User: The target is the HTH asnC-type domain-containing protein from Bdellovibrionales.
Target sequence: MTLDDVDRKILSLLKEDARLQYAEIGKKVNLSAPAVHARVKKMETNGIIKRYTIDMEPEPLGASLCAFVRIAKSKGTSASIAHHFKKIKQIEECHGVAGEDCIYIKLRTQSTNELSKLIDEIRSIEGVDRTVTVVVLETHFERGLQA
Starting design: ESEFERLERRYEPRLRALSPSERRVAKRRIREAVERYRNEAWLNLIVEVILDFLARNGSGANFEIEFEAR

The two are predicted to dock like this:
């Protein structure tokens, strides 16, 4: 499926507020509500729109401490180690990366004590050799993929 | 009073609870942080992280801690 400029604008509007009615979107892109609906449905069917979710503030959820962890594996596969990480809800992202440190994760915890405990748990996983924890002092902005 | 001395006083009980080698590592890391940062809330967070990691893992564990404003 190839996206045109109208499709991209519809995606941008929905990314900003997924509760917009198709008639409202139509006014902004000069299409009828049924025409907007057809484009959205096509993007859903083709997997361009994966799902609808919400953004949440971390602090009220007890998740205000953010860190990135670079992990060097000694043996095993990145997929094997990543499988362990799927079970840990504090881990938001897990990437295989090039270089000496082959796994890069993003996590959030409620406290420095929980952070130290979580890193100890990560270091106990078979195949994890070395970790470097980058504690975030301040986040200037976070946003997802833009259309 | 210097910022390092302020942090030393604020966290004195936890520093005293560390082994001598761990305490040396902690104080070195705190000095490095004070040289790099001026934000009091950031310095408190940095010290909290240093102390919690040392208390849990000791000074000989295979890990490193860095700090970054993003």
């Amino acid at each position: 499926m190839t996206l045109d400029d109208v499709d991209r604008k519809i995606l941008s509007l929905l990314k900003e507020d997924a509760r917009l009615q198709y008639a409202e979107i139509g006014k902004k892109v000069n299409l009828s509500a049924p025409a907007v609906h057809a484009r959205v449905k096509k993007m859903e069917t083709n997997g361009i729109i994966k799902r609808y979710t919400i953004d949440m503030e971390p602090e009220p959820l007890g998740a205000s401490l953010c860190a990135f962890v670079r992990i060097a594996k000694s043996k095993g596969t990145s997929a094997s180690i990543a499988h362990h990480f799927k079970k840990i809800k504090q881990i938001e992202e897990c990437h295989g990366v090039a270089g000496e440190d082959c796994i890069y994760i993003k996590l959030r915890t409620q406290s420095t004590n929980e952070l130290s405990k979580l890193i100890d748990e990560i270091r106990s996983i078979e195949g994890v050799d070395r970790t470097v924890t980058v504690v975030v002092l301040e986040t200037h902005f976070e946003r997802g993929l833009q259309a | 009073e210097s910022e390092f001395e302020r942090l030393e006083r604020r966290y004195e009980p936890r520093l005293r609870a560390l082994s001598p080698s761990e305490r040396r590592v902690a104080k070195r890391r705190i000095r490095e942080a004070v040289e790099r940062y001026r934000n009091e809330a950031w310095l408190n967070l940095i010290v909290e992280v240093i102390l919690d990691f040392l208390a849990r893992n000791g000074s000989g564990a295979n890990f490193e801690i860095e700090f970054e404003a993003r």
Every structure and every binding effect discussed here is computed from models, not measured. With the starting design as the reference, what do F63V and E68A do?

Expert: Both residues sit on the binder's strand. Phe63 packs against the target's Arg123, while Glu68 pairs backbone to backbone with Val135 and Leu137. Together the mutations are predicted to stabilize the complex, so this candidate becomes the reference. Val63 still packs on Arg123, and Ala68 keeps its pairing, which never depended on the side chain. The contacts don't show clearly where the gain comes from.

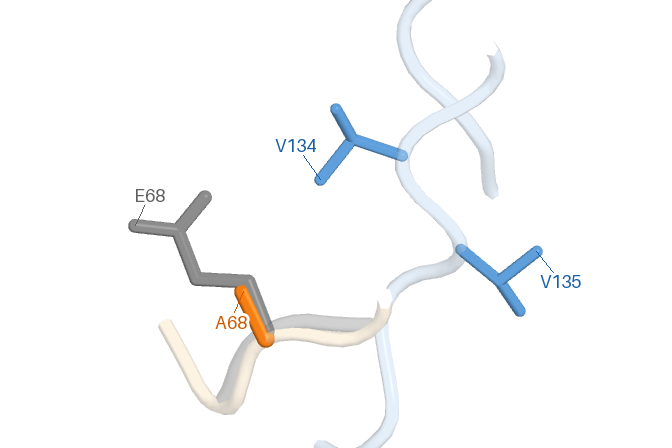
Close-up of E68A beside the target's Val134 and Val135, with the old side chain in gray, the new one in orange and the target's residues in blue. These views use one predicted model apiece and draw its polar contacts as dashes; the discussion ignores those that don't recur across predictions.

User: On that new reference, what about F53Q with R70N?

Expert: Phe53, on the binder's third helix, packs among the target's Leu115, Ser116, Ile119 and Thr133. Arg70, at the chain's end, makes backbone hydrogen bonds with Glu138 and His140. The pair is predicted to destabilize the complex strongly, and the reference stands. The model can't place this candidate reliably, so its new contacts can't be read. A likely factor is polar Gln replacing an aromatic ring in a largely greasy site.

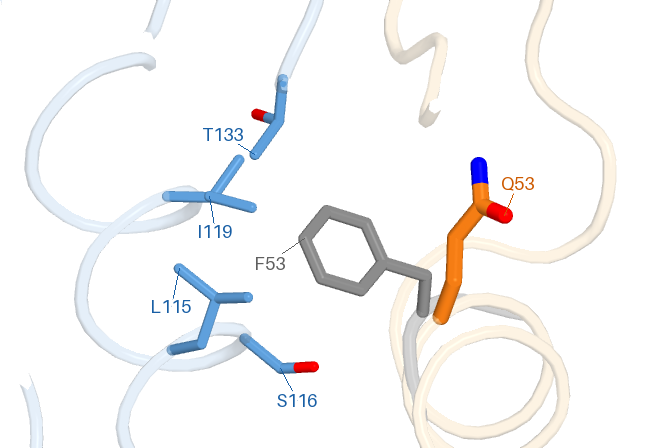
Close-up of F53Q beside the target's Leu115, Ser116, Ile119 and Thr133.

User: Next come four mutations at once: Y37R, D52Q, N62Q and F67N.

Expert: Tyr37 packs on the target's Leu137, and Phe67 on Val135 and Leu137. Asp52 hydrogen-bonds to Thr112 and to the backbone of Asn113. Asn62 uses its own backbone to reach Arg123 and Thr131. This candidate, too, is predicted to be strongly destabilizing, and it is dropped. No dependable interface is modelled. Losing two aromatic rings beside Leu137 may well matter, but the four changes can't be separated.

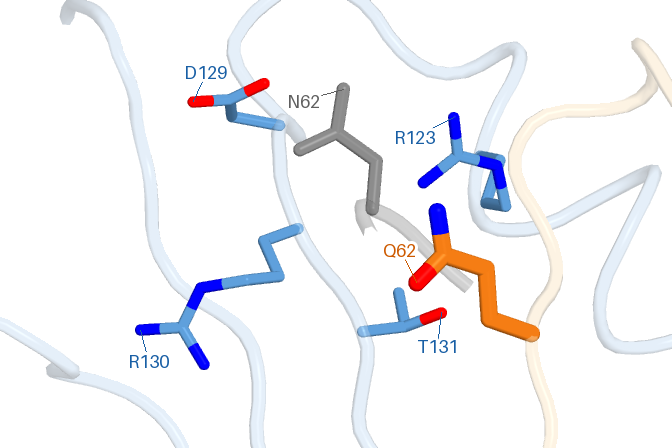
Close-up of N62Q, laid onto the earlier design's pose, beside the target's Arg123, Asp129, Arg130 and Thr131.

User: How do the milder swaps E64D, I65H, F67Y and R70K fare together?

Expert: Glu64 pairs through its backbone with the target's Thr131 and Thr133, and its side chain packs on Val132. Ile65 only comes near Thr133, Phe67 packs on Val135 and Leu137, and Arg70 bonds through its backbone to Glu138 and His140. The set is predicted to destabilize the complex, so the reference is kept. The backbone bonds largely persist, Tyr67 holds its packing and His65 now packs on Thr133. Asp64, however, no longer packs on Val132, perhaps because its side chain is shorter, and Glu66 loses Val134.

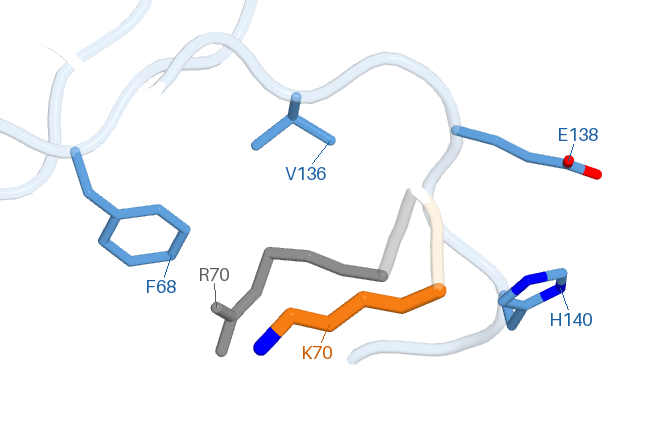
Close-up of R70K beside the target's Phe68, Val136, Glu138 and His140.

User: And Y37F, E48W and A69D?

Expert: Tyr37 packs on the target's Leu137, Glu48 on Thr112, and Ala69 lies close to Leu137 and Glu138. A strong destabilization is predicted, and the candidate is set aside. Its placement is too uncertain to give contacts. One plausible contributor is Asp69, which would put a negative charge near Glu138; bulky Trp48 may also fit badly.

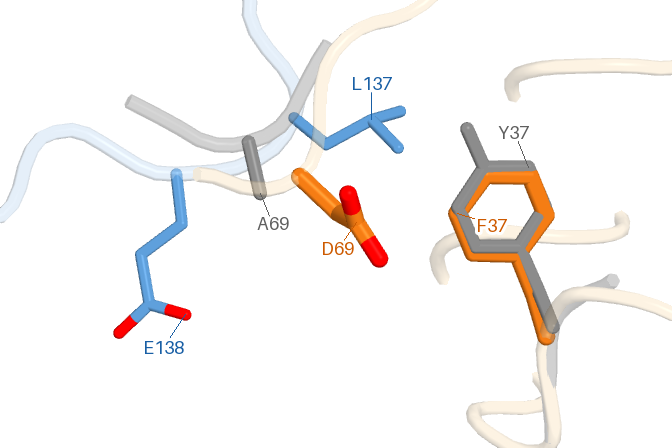
Close-up of Y37F and A69D beside the target's Leu137 and Glu138.

User: What happens with W42R, V49N and D52N on the third helix?

Expert: Trp42 packs on the target's Leu137 and Glu138, and Val49 on Thr112 and Val135. Asp52 hydrogen-bonds to Thr112 and the backbone of Asn113. The complex is predicted to be strongly destabilized, leaving the reference unchanged. Again the model settles on no reliable interface. The likeliest reading is that polar side chains replace hydrophobic ones facing Leu137 and Val135, though D52N could share the blame.

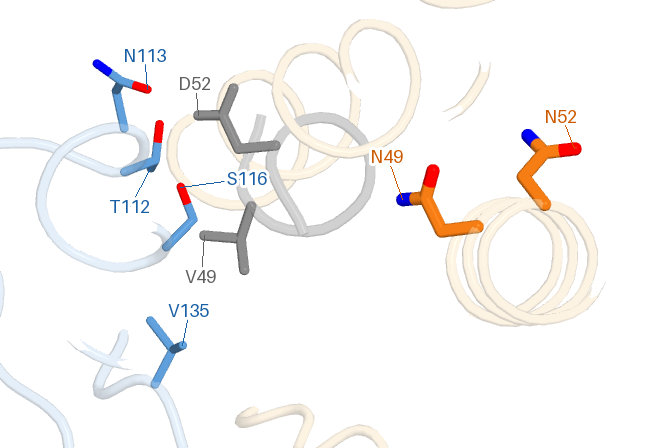
Close-up of D52N and V49N, laid onto the earlier design's pose, beside the target's Thr112, Asn113, Ser116 and Val135.

User: Does Y37E with L45Y do anything useful?

Expert: Tyr37 packs on the target's Leu137, and Leu45, on the third helix, packs on Leu65. The two mutations are predicted to destabilize the complex strongly, so neither is carried forward. The new side chains have no trustworthy position. Glu37 would set a charge against a hydrophobic leucine, and Tyr45 is larger than the residue it replaces; either could be responsible.

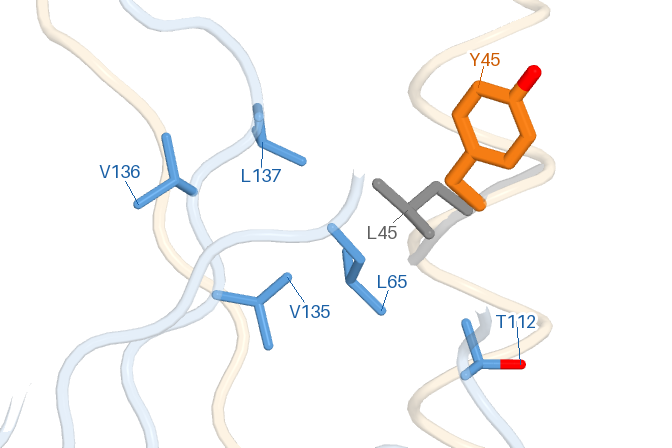
Close-up of L45Y, laid onto the earlier design's pose, beside the target's Leu65, Thr112, Val135, Val136 and Leu137.

User: The next candidate combines E48F, V49I, D52E and I65L.

Expert: In the reference, Glu48 packs on the target's Thr112, Val49 on Thr112 and Val135, and Asp52 hydrogen-bonds to Thr112 and the backbone of Asn113. Ile65 merely approaches Thr133. This combination is predicted to be strongly destabilizing and is rejected. No confident contacts replace the old ones. Three of the new side chains are larger than the originals, so crowding along the helix is a reasonable guess.

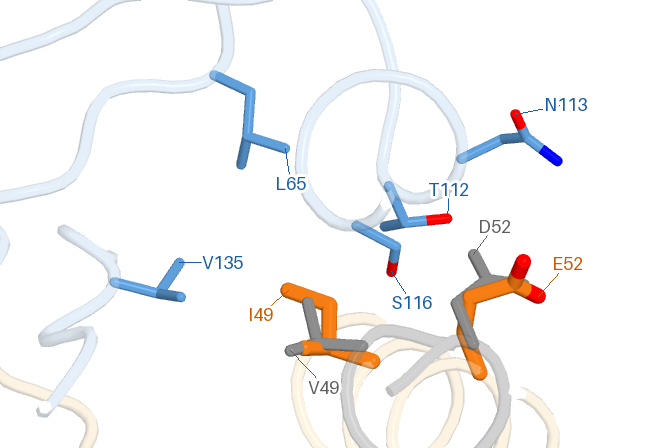
Close-up of D52E and V49I beside the target's Leu65, Thr112, Asn113, Ser116 and Val135.

User: What if charge is changed instead, with E48R, E64Q and A69N?

Expert: Glu48 packs on the target's Thr112. Glu64 packs on Val132 while its backbone pairs with Thr131 and Thr133, and Ala69 sits near Leu137 and Glu138. The stability of the complex is predicted to stay about the same, so the reference is retained. Arg48 and Gln64 keep the old contacts, and Asn69 also comes near His140. The binder's Arg70 gains a salt bridge with Glu142 but also lies near the like-charged Lys106. Charge at positions 48 and 64 seems to matter little here.

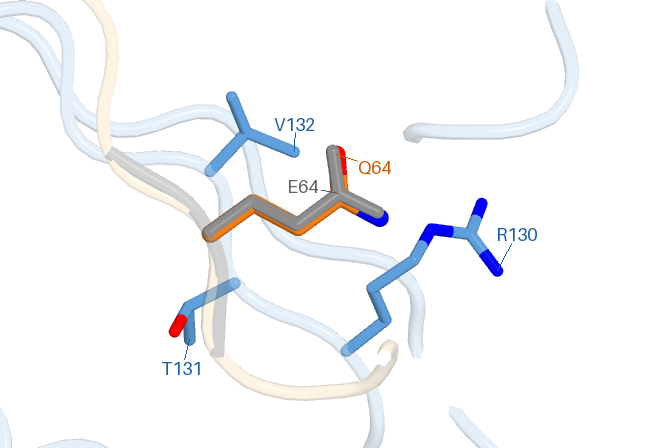
Close-up of E64Q beside the target's Arg130, Thr131 and Val132.

User: Then W42N, I46M and V49Q?

Expert: These three side chains form part of the helix's hydrophobic face: Trp42 packs on the target's Leu137 and Glu138, Ile46 on Leu137, and Val49 on Thr112 and Val135. Changing them is predicted to destabilize the complex strongly, and the reference holds. The model finds no convincing arrangement. Two of the three become polar, which probably costs hydrophobic packing; the part played by Met46 is unknown.

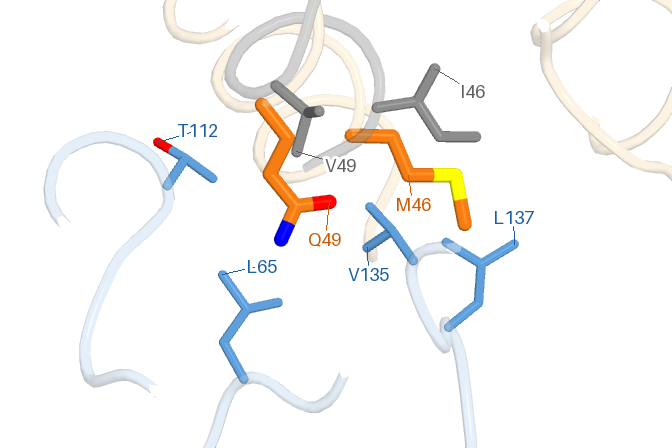
Close-up of V49Q and I46M, laid onto the earlier design's pose, beside the target's Leu65, Thr112, Val135 and Leu137.

User: On the strand, what do E64F and I65N do?

Expert: Glu64 pairs by backbone with the target's Thr131 and Thr133 and packs on Val132, whereas its neighbor Ile65 has only slight contact with Thr133. The predicted effect is strong destabilization, so the pair is not kept. Contacts can't be assigned with any confidence. Because Ile65 touches the target so little, polar Asn65 may do its harm within the binder itself, but bulky Phe64 can't be excluded.

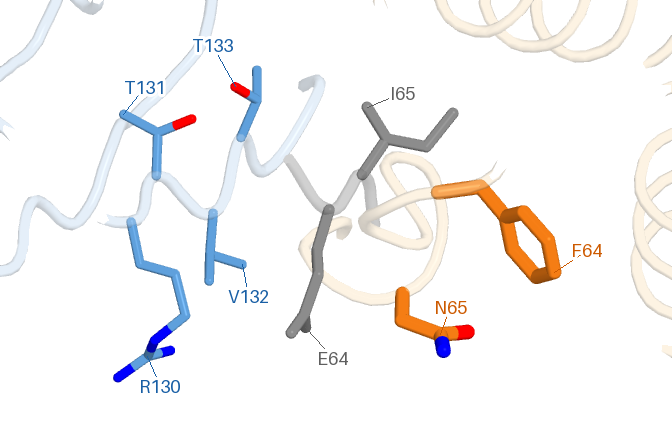
Close-up of E64F and I65N, laid onto the earlier design's pose, beside the target's Arg130, Thr131, Val132 and Thr133.

User: What about F53L, R56Y and E66L?

Expert: Phe53 packs on the target's Leu115, Ser116, Ile119 and Thr133. Arg56 hydrogen-bonds to Asn113 and Ser116 and packs near Asp120, though it also lies close to the like-charged Lys117. Glu66 pairs by backbone with Thr133 and Val135 and packs on Val132 and Val134. The complex is predicted to be strongly destabilized, and the reference remains. With no reliable placement, a cause is hard to name; the loss of Arg56's positive charge near Asp120 is one candidate.

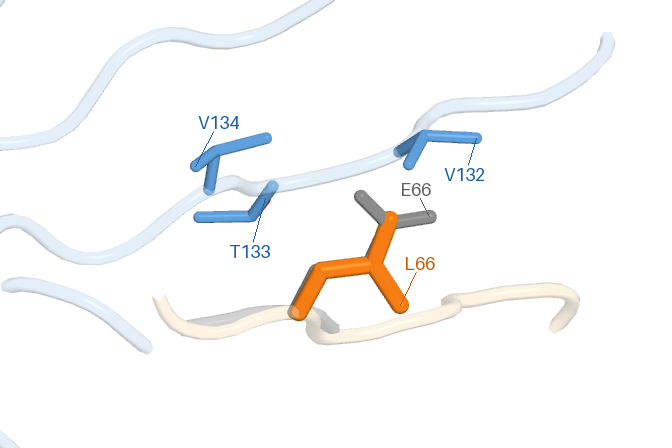
Close-up of E66L beside the target's Val132, Thr133 and Val134.

User: And F53Y paired with R70F?

Expert: Phe53 packs on the target's Leu115, Ser116, Ile119 and Thr133, and the binder's Arg70 bonds by backbone to Glu138 and His140. The pair is predicted to destabilize the complex, so it is not adopted. Phe70 keeps those bonds and adds packing on the target's Phe68, Val134 and Val136. Tyr53, though, keeps only Ser116 and Ile119. Its polar hydroxyl may suit this mostly hydrophobic site poorly, enough to outweigh the gains at position 70.

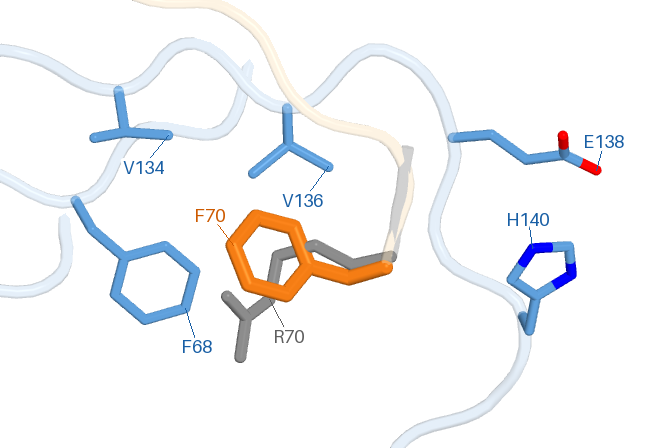
Close-up of R70F beside the target's Phe68, Val134, Val136, Glu138 and His140.

User: Now W42Q, A61S, V63F and F67V.

Expert: Trp42 packs on the target's Leu137 and Glu138, Phe67 on Val135 and Leu137, and Val63 on Arg123; Ala61 only comes near Arg130. V63F restores the starting residue. This candidate is predicted to destabilize the complex strongly and goes no further. Its interface isn't resolved with confidence. Two aromatic side chains disappear from around Leu137, which would be expected to shrink the hydrophobic contact there.

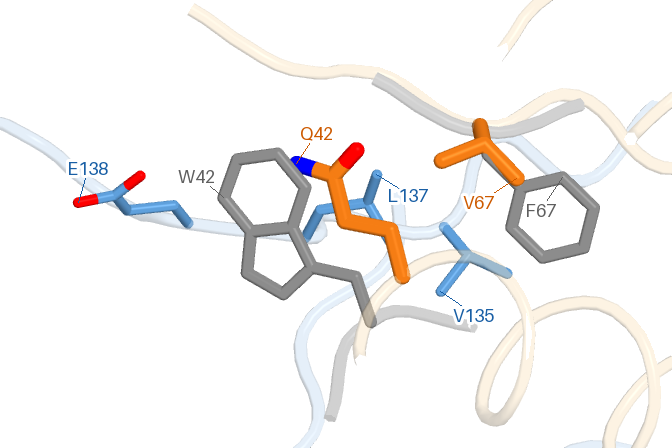
Close-up of W42Q and F67V beside the target's Val135, Leu137 and Glu138.

User: How about N57F, N62G and A69S?

Expert: Asn57, at the end of the third helix, lies near the target's Ser116 and Asp120 without packing firmly. Asn62 bonds by backbone to Arg123 and Thr131, and Ala69 sits near Leu137 and Glu138. Together they are predicted to stabilize the complex, and this candidate becomes the reference. Phe57 now packs on Ser116, Ile119 and Asp120, Gly62 keeps its pairing with Thr131, and Arg56 forms a salt bridge with Asp120. The larger aromatic surface at 57 is a likely contributor, though it wasn't tested alone.

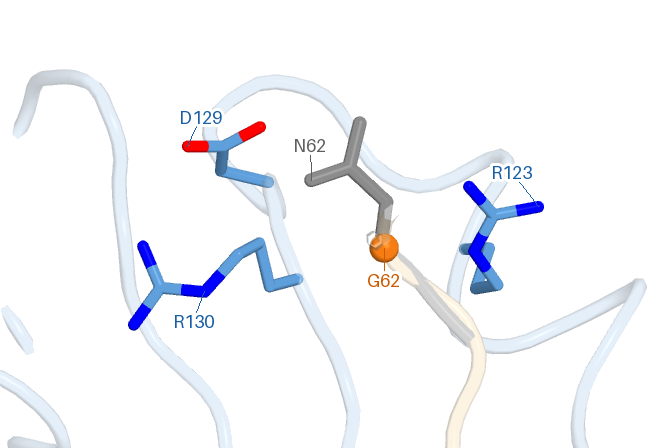
Close-up of N62G beside the target's Arg123, Asp129 and Arg130.

User: With those three in place, what do W42Q, I65P and S69A do?

Expert: Trp42 packs on the target's Leu137 and Glu138, Ile65 comes near Thr133, and Ser69 near Leu137. The set is predicted to destabilize the complex strongly, so the reference is unchanged. This time the contacts are readable. Gln42 still packs on Leu137 but not Glu138, and neighboring Glu64 loses its backbone pairing with Thr131 and Thr133 as well as its packing on Val132. Proline, which fits poorly in a paired strand, is the probable reason for that loss.

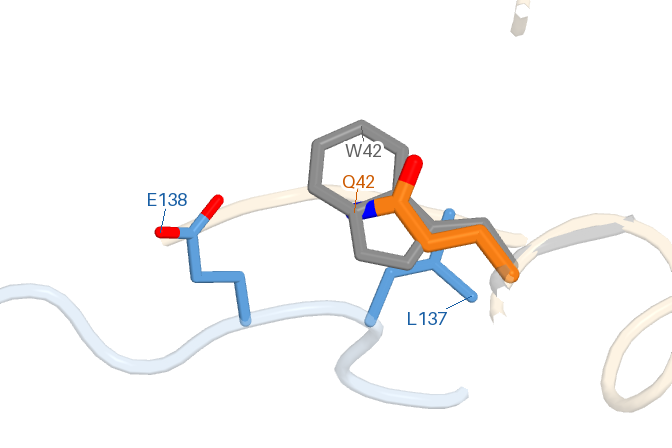
Close-up of W42Q beside the target's Leu137 and Glu138.

User: And R56N, F57Q, G62N and V63T?

Expert: Arg56 has its salt bridge with the target's Asp120 and packs on Ser116 and Lys117. Phe57 packs on Ser116, Ile119 and Asp120, Gly62 pairs by backbone with Thr131, and Val63 packs on Arg123. A strong destabilization is predicted, and the reference stays. New hydrogen bonds do appear: Asn56 to Asn113, Gln57 to the backbone of Ser116, Asn62 to Asp129 and Thr63 to Thr131. They seem not to repay the lost salt bridge and aromatic packing.

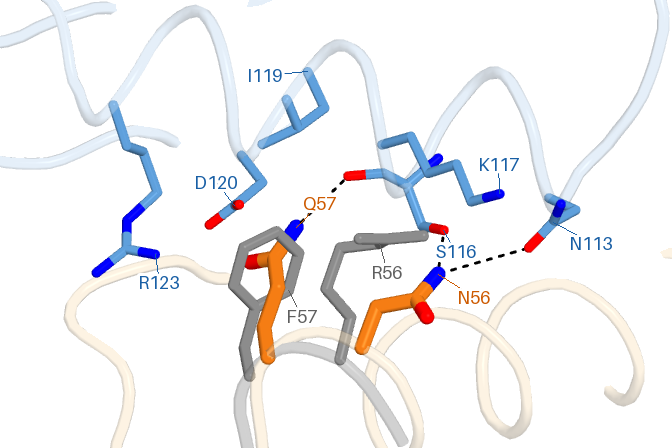
Close-up of R56N and F57Q beside the target's Asn113, Ser116, Lys117, Ile119, Asp120 and Arg123.

User: What about E48D, V49T, G60D and A61P?

Expert: Glu48 packs on the target's Thr112, and Val49 on Thr112 and Val135. Gly60 and Ala61, in the loop before the strand, have no steady contact with the target. The four are predicted to stabilize the complex, and they are carried forward in a new reference. Asp48 still packs on Thr112, while Thr49 touches its neighbors only lightly. Asp60 gains a salt bridge with Arg123, whose opposite charge makes it a plausible source of the benefit, although Pro61 could also help by stiffening the loop.

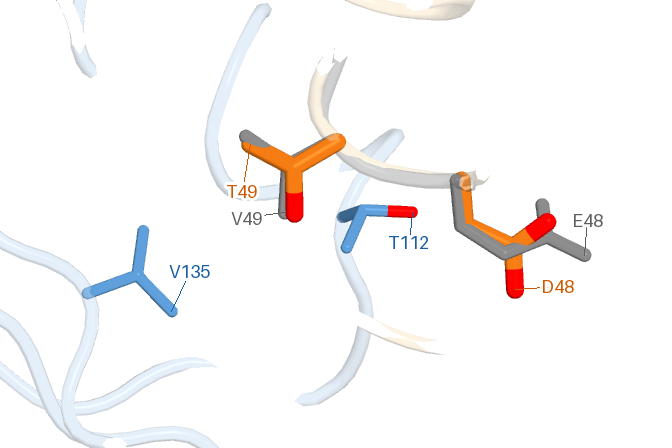
Close-up of V49T and E48D beside the target's Thr112 and Val135.

User: On this reference, what do G62W and I65M do?

Expert: Gly62 bonds by backbone to the target's Arg123 and Thr131, and Ile65 lies near Thr133. The two are predicted to destabilize the complex, so the reference is not replaced. Trp62 keeps the backbone bonds and packs on Asp129 and Arg130, while Met65 stays near Thr133. The salt bridge between Asp60 and Arg123 is lost, however, possibly because the bulky Trp disturbs the loop.

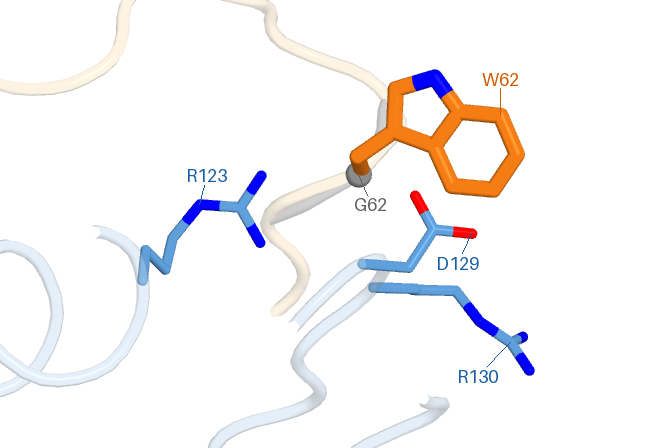
Close-up of G62W beside the target's Arg123, Asp129 and Arg130.

User: Which design is the overall best, then, and what does this target want from a binder?

Expert: The best is the reference that gained E48D, V49T, G60D and A61P, on top of F63V, E68A, N57F, N62G and A69S. It is predicted to stabilize the complex strongly relative to the starting design.
Final design: ESEFERLERRYEPRLRALSPSERRVAKRRIREAVERYRNEAWLNLIVDTILDFLARFGSDPGVEIEFASR

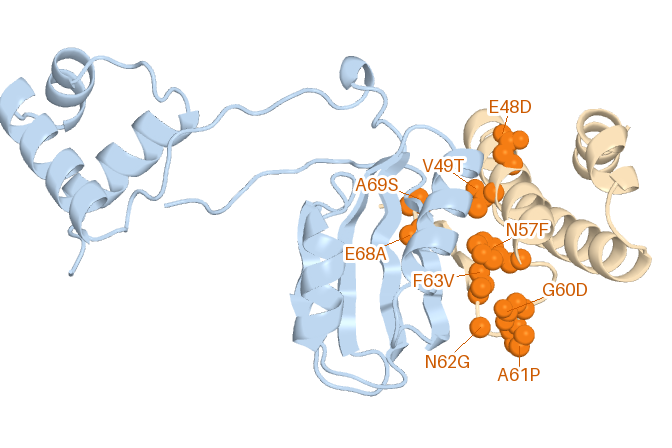
The whole final complex, with the target in pale blue, the binder in pale orange and the side chains that differ from the start as orange spheres.

User: Which positions carry that interface, and what should be avoided?

Expert: The predictions favor a hydrophobic helix face against the target's Leu137 and Val135: Trp42, Leu45 and Ile46, with Tyr37 and Phe67 beside them. Every candidate that changes one of these is predicted to be worse, though always alongside other mutations. Position 49 is more tolerant, since Thr appears in the best design.

Further along the helix, the predictions favor Phe at 53 and 57 near Ile119, Arg56 facing Asp120, and Asp52 at Thr112 and Asn113. Even close relatives of Asp52 and Phe53 appear only in losing combinations. In the loop, an acid at 60 suits Arg123, and small Gly62 looks safer than Trp.

The strand at 64 to 68 holds on largely through its backbone, so some side chains can change: Gln64 appears in a neutral set and Ala68 in a favorable one. Ile65 barely touches the target, yet no set that replaces it is favorable. What the predictions advise against is proline within the strand, polar residues on the hydrophobic face, and trading Arg56 and Phe57 for smaller polar groups. Since most mutations came in groups, these remain tendencies rather than proven single effects.